How does an antibody grip a surface where acidic side chains lie close to aromatic rings? Burying a carboxylate costs water unless a polar partner replaces it, while rings need well-fitting nonpolar neighbours. The target here, a DUF1877 family protein from an unclassified Streptomyces, presents both.

Target sequence: MARYIVIFLAPDDETAAATRLQGPGEAFESVTCHFMEPDTAIAEWDMYFEEPSAEAPPVEQLYAWRPWPEWVTAPLNDGVEVFALPQRLTRALANATSVELENLAGRWTNRLRSEEGDDMTDDDLLAVLQGIARLAASAVNTGGGLYSWSC

Starting antibody Fv: VH: QVQLVESGPEMRKPGESLKISCKTSGYDFKHIFIAWVRQLPGKGLQWMGIIYLSDSAKRYHPSVQGHVTMSTDSSLTTAYLQWSSLKASDTGIYYCARVGPGSGKGGAFDSWGQGTLVTVSS VL: DIQLTQSPDSLAVSLGERATINCKSSQSLFYYFYQRNKLAWYQHKSGQPPKLLFFWASTRESGVSDRFSGSGSGTDFTLTIDNLQAEDVALYYCQHYGAARHNFGQGTKLEIK

Structure prediction before any mutation:
Amino acid sequence: MARYIVIFLAPDDETAAATRLQGPGEAFESVTCHFMEPDTAIAEWDMYFEEPSAEAPPVEQLYAWRPWPEWVTAPLNDGVEVFALPQRLTRALANATSVELENLAGRWTNRLRSEEGDDMTDDDLLAVLQGIARLAASAVNTGGGLYSWSC
Amino acid sequence: QVQLVESGPEMRKPGESLKISCKTSGYDFKHIFIAWVRQLPGKGLQWMGIIYLSDSAKRYHPSVQGHVTMSTDSSLTTAYLQWSSLKASDTGIYYCARVGPGSGKGGAFDSWGQGTLVTVSS
Amino acid sequence: DIQLTQSPDSLAVSLGERATINCKSSQSLFYYFYQRNKLAWYQHKSGQPPKLLFFWASTRESGVSDRFSGSGSGTDFTLTIDNLQAEDVALYYCQHYGAARHNFGQGTKLEIK
Repeated sequence: MARYIVIFLAPDDETAAATRLQGPGEAFESVTCHFMEPDTAIAEWDMYFEEPSAEAPPVEQLYAWRPWPEWVTAPLNDGVEVFALPQRLTRALANATSVELENLAGRWTNRLRSEEGDDMTDDDLLAVLQGIARLAASAVNTGGGLYSWSC
Repeated sequence: QVQLVESGPEMRKPGESLKISCKTSGYDFKHIFIAWVRQLPGKGLQWMGIIYLSDSAKRYHPSVQGHVTMSTDSSLTTAYLQWSSLKASDTGIYYCARVGPGSGKGGAFDSWGQGTLVTVSS
Repeated sequence: DIQLTQSPDSLAVSLGERATINCKSSQSLFYYFYQRNKLAWYQHKSGQPPKLLFFWASTRESGVSDRFSGSGSGTDFTLTIDNLQAEDVALYYCQHYGAARHNFGQGTKLEIK
């Protein structure tokens, strides 16, 4: 599905949930990406830091991965979703080295190419991860969290 | 109700430039994807590309990549389709369509413009 | 890339009878997370823009007659029009909608027999 995704820093779930109607906008530090599924991506990143490997495991293992990103608001069947990133993933991203982010970007790219082929996003996936890692460092320093708003 | 209003019919000669428009309105939510779809004479519907109006993130069908350009205006409510050099084979009807919201409509094209007839002949 | 093949290319059906249009995909259109198929159906009448009939393969768009139904899963999909009316004469298209690519089938022309 065509998706517009904003990964953003917020102090708590209630504040993140309040962005549902209009998106985070300029009020929140954020990173944008396109043409991918945010919950599947978050699960892939979480799985990488918990079980690092050069090759992504079979996609069935990804779909069985836990914790899955949780909605911070009830879905309304309008195409808008707000997820919380798992706190362990936020901490892992905050502490990630440049080499770890490069390796994750490579593994993630290979997954998307395998599953989407020519339909995969053309976003700079390493730049996306580097931006998210900077947000993660801020979340850890302020006691906040990372969230995904998408339409 | 989301509405898409396209610019009027165009007549051009091969090699001329052209820019057609799709004005969007009738929504409070400013996050919208627009697809361009053409119908050439004797052919079916062909999607040409998709653009996110707010930041101009876009993807083209390979058959039109490098031949057309999609863009948006400064108010982020109008999508454009343009040619720097038209061919006679570009003659056809050009539609814009709203890509339905993610989990709601699954990306189906739920609202359509009325179509712009483009005629390219000597 | 995902290819959609419709059958038949042209179909003539008597008023009041049932029309059946098939769409085959080169790959499964099933979306695991939503447990739904990423396929839409459109009606295109001469002189009018295309009209969305179904999304998620079988979910009817608002304002579409109960005479129309969409079915199928994976790679095989069907549009059915019961009690055919004169106003149903049109071209019909299936469409796959991926992350960025939104390819149509070649179309099926429906006529009154």

Numbering runs sequentially along each chain. Nothing here has been assayed: structures and effects on binding all come from a model. Each design is compared with the parent, the best design so far.

What happens with heavy-chain Tyr52Asn and Ala57Ser in CDR-H2, plus Ser103Tyr in CDR-H3? Predicted affinity falls sharply. In the parent, Tyr52 rests on target Tyr4, Ala57 meets target His34, and Ser103 hydrogen-bonds to the backbone of target Gly79. Losing the ring at 52 could be costly, but the model cannot place this design reliably, so the cause stays open.

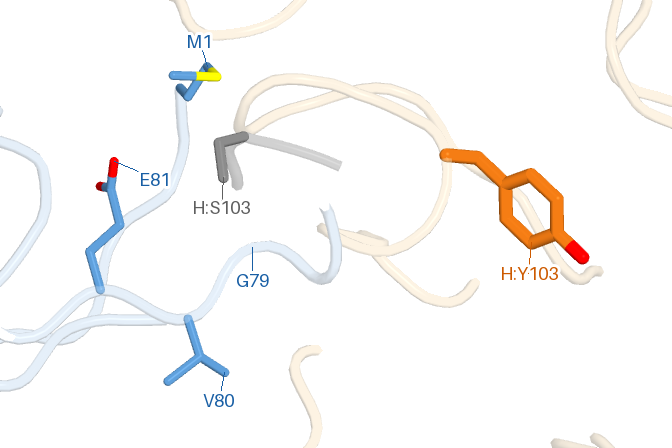
Heavy-chain Ser103Tyr is overlaid on the parent's pose near target Gly79 and Glu81, with the old side chain gray, the new orange and target residues blue. Each close-up shows one of several predicted models, with close polar atoms joined by dashes; the text goes by what most predictions agree on, which may be fewer bonds.

How do heavy-chain Phe33Thr in CDR-H1 and Arg59Phe in CDR-H2 fare? They are expected to hurt badly. Phe33 lies against target Ala2, Arg3, Tyr4 and Phe35, while Arg59 touches Phe35 and hydrogen-bonds to the target backbone at Asp118 and Met120. No dependable pose emerges, but threonine offers less surface, and a phenyl ring cannot donate those bonds.

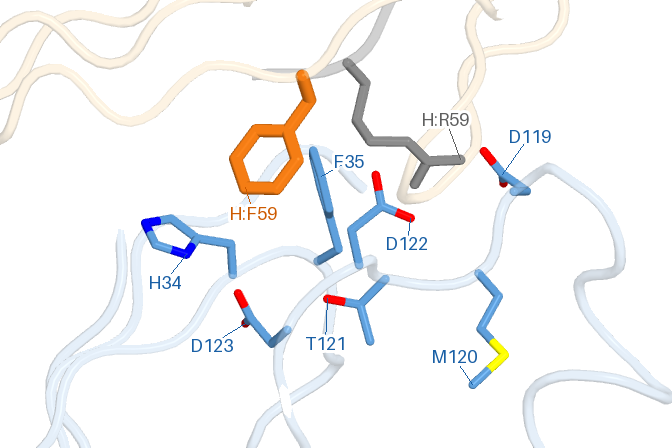
Heavy-chain Arg59Phe is shown with target Phe35 and Asp119 to Asp123.

What about heavy-chain His31Asp and Phe33Tyr in CDR-H1, with light-chain Phe33Tyr in CDR-L1? The calculation strongly disfavors them. His31 contacts target Tyr4, Trp149 and Cys151 and bonds to the Gln22 backbone; light-chain Phe33 meets target Asp39, Trp68 and Trp71. A charge and two hydroxyls may be hard to bury among these rings, though the new arrangement is too uncertain to tell.

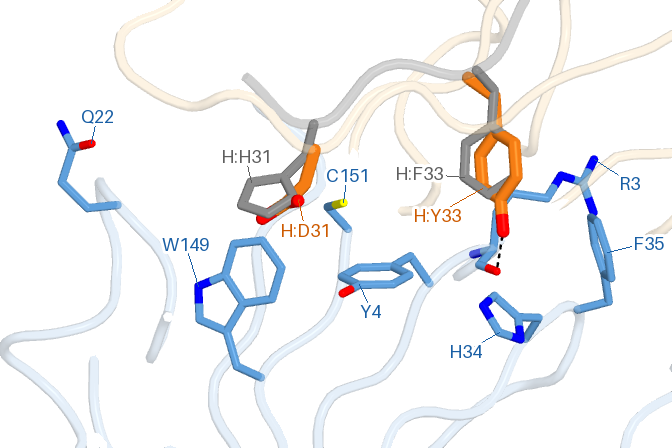
Heavy-chain Phe33Tyr and His31Asp appear with target Tyr4, Phe35 and Trp149.

What follows from heavy-chain Asp55Glu in CDR-H2, with light-chain Tyr31Asp and Phe33Thr in CDR-L1? The set is predicted to be very harmful. Asp55 hydrogen-bonds to target His34, and Tyr31 to target Glu37. Although no trustworthy pose results, Asp31 would plausibly repel that glutamate, and Thr33 would cover less of the target's tryptophans.

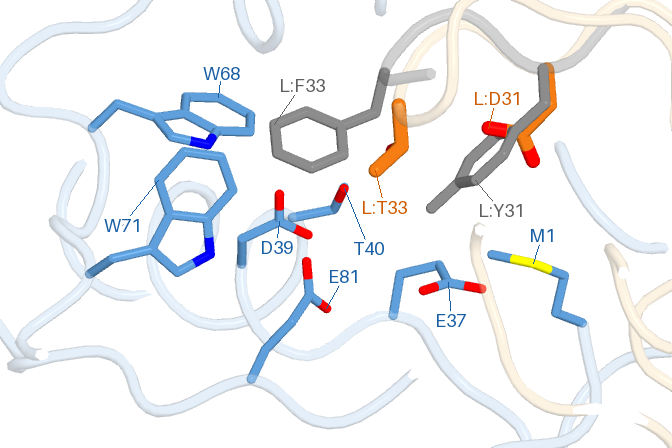
Light-chain Phe33Thr and Tyr31Asp are overlaid on the parent's pose near target Glu37, Trp68 and Trp71.

Do heavy-chain Asp28Asn in CDR-H1 and light-chain Lys38Tyr in CDR-L1 make a difference? Predicted affinity drops steeply. Asp28 only grazes target Gln22, and Lys38 target Met1. Such faint contacts do not explain the result, and the new design has no reliable pose to inspect.

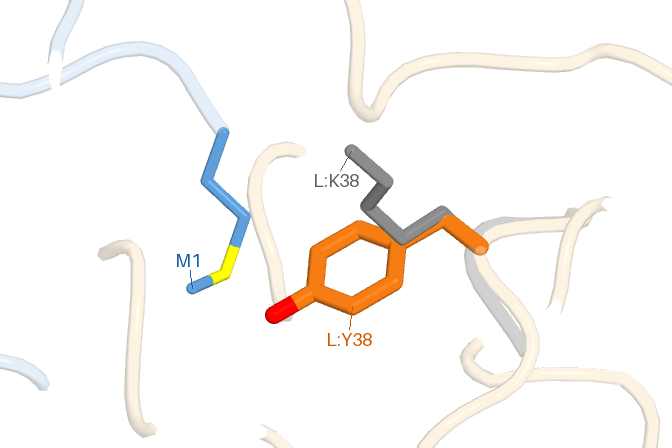
Light-chain Lys38Tyr is overlaid on the parent's pose beside target Met1.

What comes of heavy-chain Phe33Ile with light-chain Ala99Tyr and Arg101Asn in CDR-L3? The calculation disfavors them heavily. Tyr99 spreads across target Met1, Phe35 to Glu37, Leu112 and Glu116, but Ala99's backbone bonds to target Ala2 and Asp119 are gone. Asn101 gives up arginine's contacts with target Asp118 and Asp119, and Ile33 merely brushes the strand region that phenylalanine covered. The added bulk apparently cannot repay these losses.

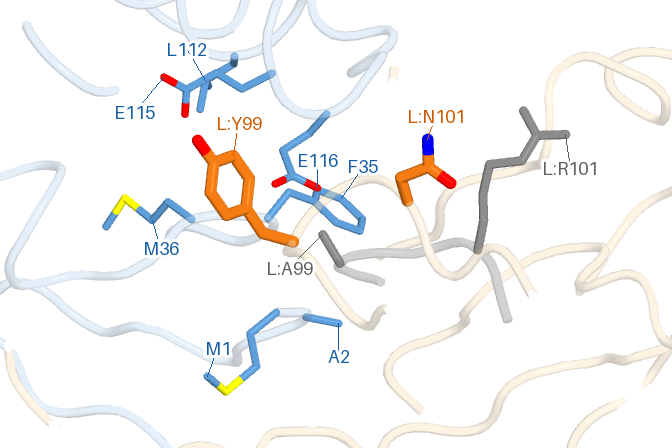
Light-chain Ala99Tyr and Arg101Asn are shown with target Met1, Phe35 and Glu116.

How does the model treat heavy-chain Tyr52His with light-chain Tyr32Phe and Tyr34Lys in CDR-L1? They are expected to help, and this design becomes the parent. Tyr34 touched target Met1 and hydrogen-bonded to Glu81; Lys34 forms salt bridges with both Asp39 and Glu81. Phe32 keeps target Tyr63 and adds Trp68, while His52 still presents a ring to target Tyr4. Heavy-chain Ser103 loses its hydrogen bond. Pairing a cation with two acids is a likely benefit, though no edit is isolated.

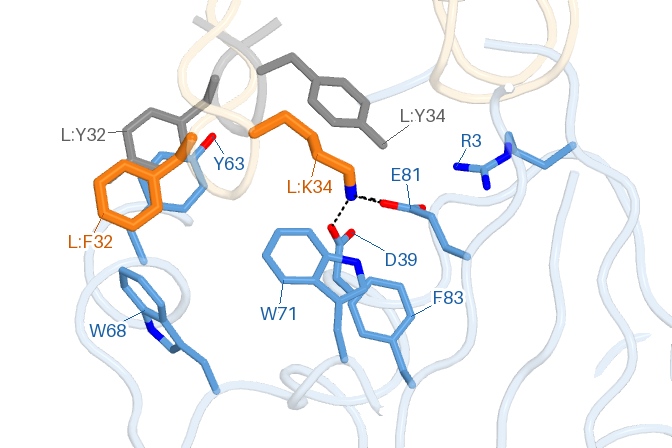
Light-chain Tyr34Lys and Tyr32Phe appear with target Asp39, Tyr63, Trp68 and Glu81.

What do light-chain Ala99Pro and Ala100Ser do in CDR-L3? Predicted affinity rises, and both edits are carried forward. In this parent, Ala99 touches target Phe35 and makes a backbone bond to Glu116. Pro99, lacking a backbone NH, simply nestles against both, and Ser100 stays as marginal as the alanine. Light-chain Phe32 trades target Trp68 for Val59 and Glu60, and its neighbour Phe33 gains Ala43. Proline may steady the loop, but that is an inference.

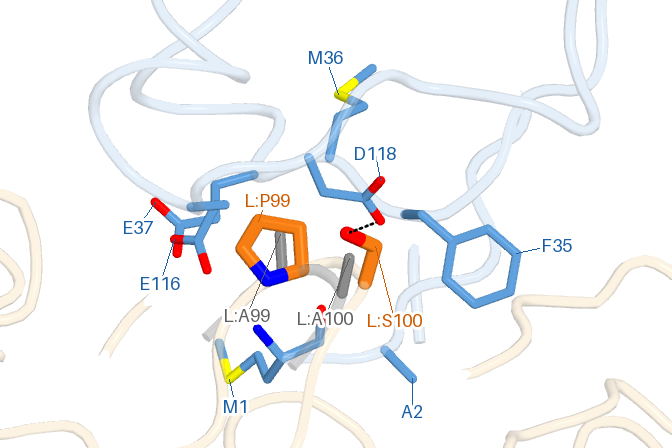
Light-chain Ala99Pro and Ala100Ser are shown with target Phe35 and Glu116.

What is the effect of heavy-chain Arg59Asp with light-chain Phe32Met? The pair is predicted to be severely harmful. Arg59 now lies along target Phe35, Met120 and Thr121 and forms a salt bridge with Asp122, while Phe32 covers Val59, Glu60 and Tyr63. The new pose is unresolved, but aspartate would face a like charge, and methionine lacks the flat ring.

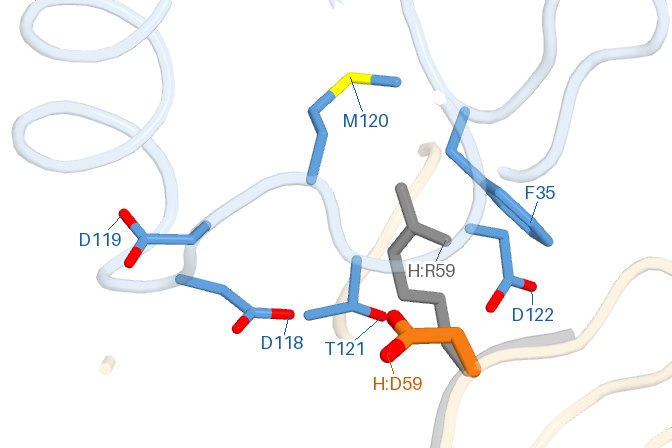
Heavy-chain Arg59Asp is overlaid on the parent's pose near target Phe35 and Asp122.

How about heavy-chain Arg59Trp and Ser103Tyr, with light-chain Gly98Asn in CDR-L3? They are expected to hurt a great deal. Trp59 touches target Phe35 and Asp122 without the salt bridge. Tyr103 reaches target Trp71, Pro75, Gly79 and Glu81, where serine made only glancing contact. Asn98 exchanges glycine's backbone bond to target Met1 for one to Arg3. The extra aromatic surface seems not to offset the lost polar pairings.

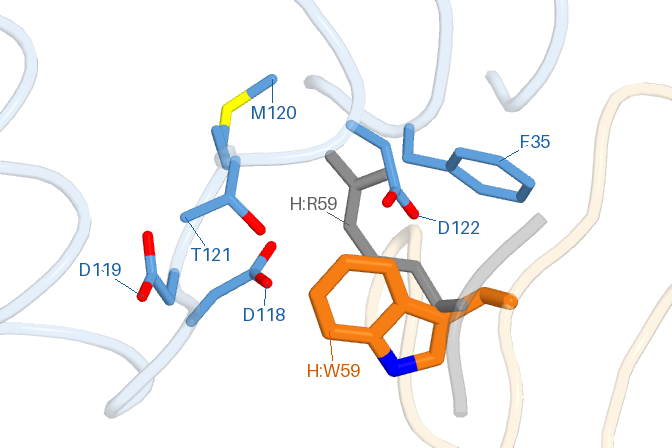
Heavy-chain Arg59Trp appears with target Phe35 and Asp118 to Asp122.

What results from light-chain Lys34Gln and Pro99Arg? The calculation comes down strongly against them. Arg99 gains a salt bridge with target Glu116 and a backbone bond to Met1, but loses proline's contact with Phe35. Neutral Gln34 abandons target Asp39 and Glu81 and only skims Glu37. This suggests that where a positive charge sits matters, since the net charge is unchanged.

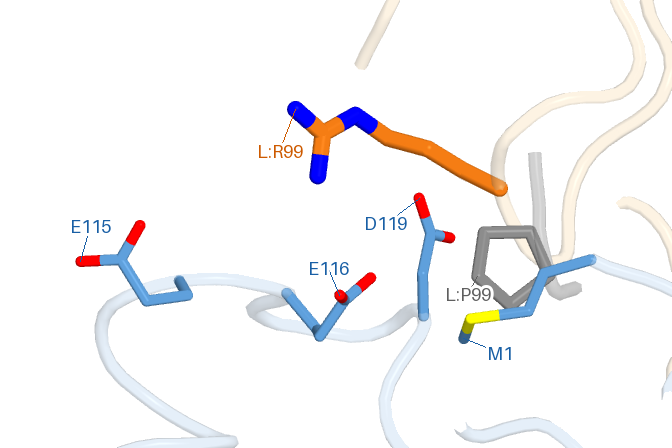
Light-chain Pro99Arg is shown near target Met1 and Glu116, with the parent overlaid on the new pose.

Where do light-chain Phe33Arg and Gln35Tyr in CDR-L1 lead? Predicted affinity falls. Phe33 fits among target Asp39, Thr40, Ala43, Leu62, Tyr63 and Trp68. Arg33 lies against Trp68 and Trp71 and forms a salt bridge with Asp39, but light-chain Lys34 loses its own bridge to that acid, so the two may compete. Tyr35 has no lasting contact to replace glutamine's hydrogen bond to target Tyr63.

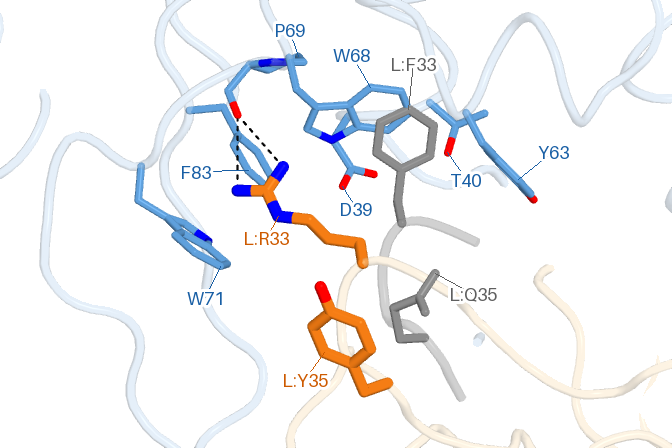
Light-chain Phe33Arg and Gln35Tyr appear with target Asp39, Tyr63, Trp68 and Trp71.

How do heavy-chain Lys30Tyr and His31Trp in CDR-H1 fare alongside Arg59Gln? They are predicted to do serious harm. Lys30 grazes target Gln22, and Tyr30 finds no steady partner. Trp31 meets the same target residues as histidine, while heavy-chain Phe29 loses target Trp149 and Cys151, perhaps through crowding. Gln59 bonds to the backbone of target Met120 but cannot pair its charge with Asp122, having none.

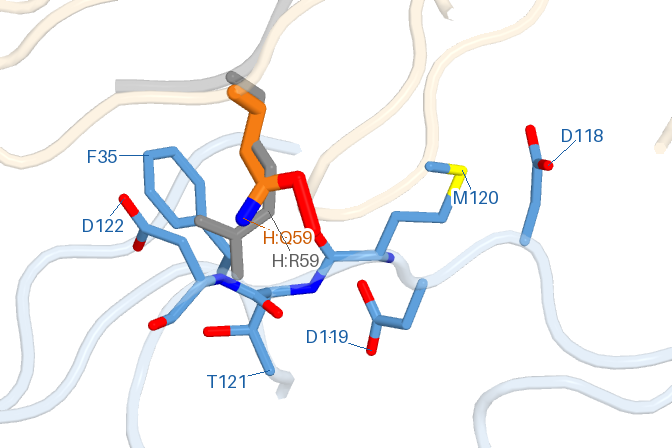
Heavy-chain Arg59Gln is shown with target Phe35, Met120 and Asp122.

What does heavy-chain Arg59Val do together with light-chain Phe32Arg? The combination is strongly disfavored by the calculation. Val59 keeps target Phe35 and Met120 but no longer reaches Asp122. Arg32 makes no stable contact, vacating the helical patch at target Val59, Glu60 and Tyr63. A nearby acid is apparently not enough to hold an arginine there.

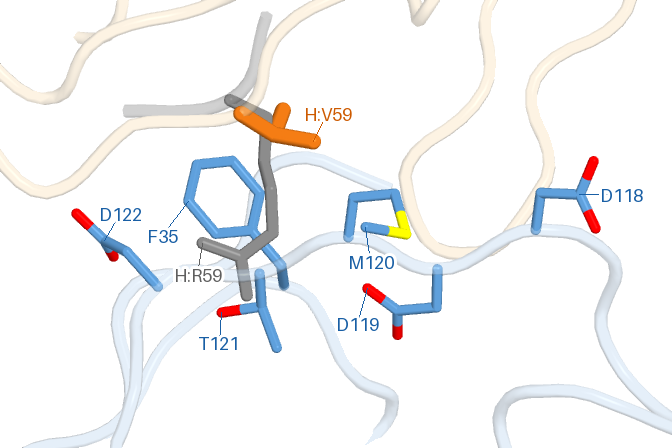
Heavy-chain Arg59Val appears with target Phe35, Met120 and Asp122.

The best design overall carries heavy-chain Tyr52His and light-chain Tyr32Phe, Tyr34Lys, Ala99Pro and Ala100Ser. The calculation favors it greatly over the start and models its interface with confidence.

Final sequence: VH: QVQLVESGPEMRKPGESLKISCKTSGYDFKHIFIAWVRQLPGKGLQWMGIIHLSDSAKRYHPSVQGHVTMSTDSSLTTAYLQWSSLKASDTGIYYCARVGPGSGKGGAFDSWGQGTLVTVSS VL: DIQLTQSPDSLAVSLGERATINCKSSQSLFYFFKQRNKLAWYQHKSGQPPKLLFFWASTRESGVSDRFSGSGSGTDFTLTIDNLQAEDVALYYCQHYGPSRHNFGQGTKLEIK

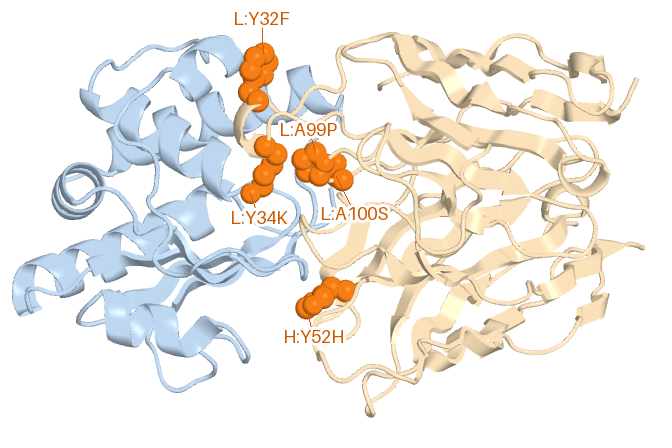
The whole final complex shows the target in pale blue, the binder in pale orange and the side chains changed from the start as orange spheres.

So what does this target want? The predictions favor cations placed at particular acids: light-chain Lys34 at target Asp39 and Glu81, and heavy-chain Arg59 at Asp122, with light-chain Lys38 and Arg101 pairing with Glu37 and Asp118. They favor rings elsewhere: light-chain Phe32 and Phe33 on the helices around target Tyr63, and heavy-chain Phe29, His31, Phe33 and His52 over the strand region around Tyr4 and Trp149. In CDR-L3 they favor compact residues, with Gly98 bonding to the backbone of target Met1 and Pro99 against Phe35.

The predictions argue against replacing heavy-chain Arg59 or Phe33, swapping the CDR-L1 rings for charged or small residues, and putting long or bulky side chains at light-chain position 99. Because every design combines edits, these preferences are inferred from patterns, and no single residue's contribution is established.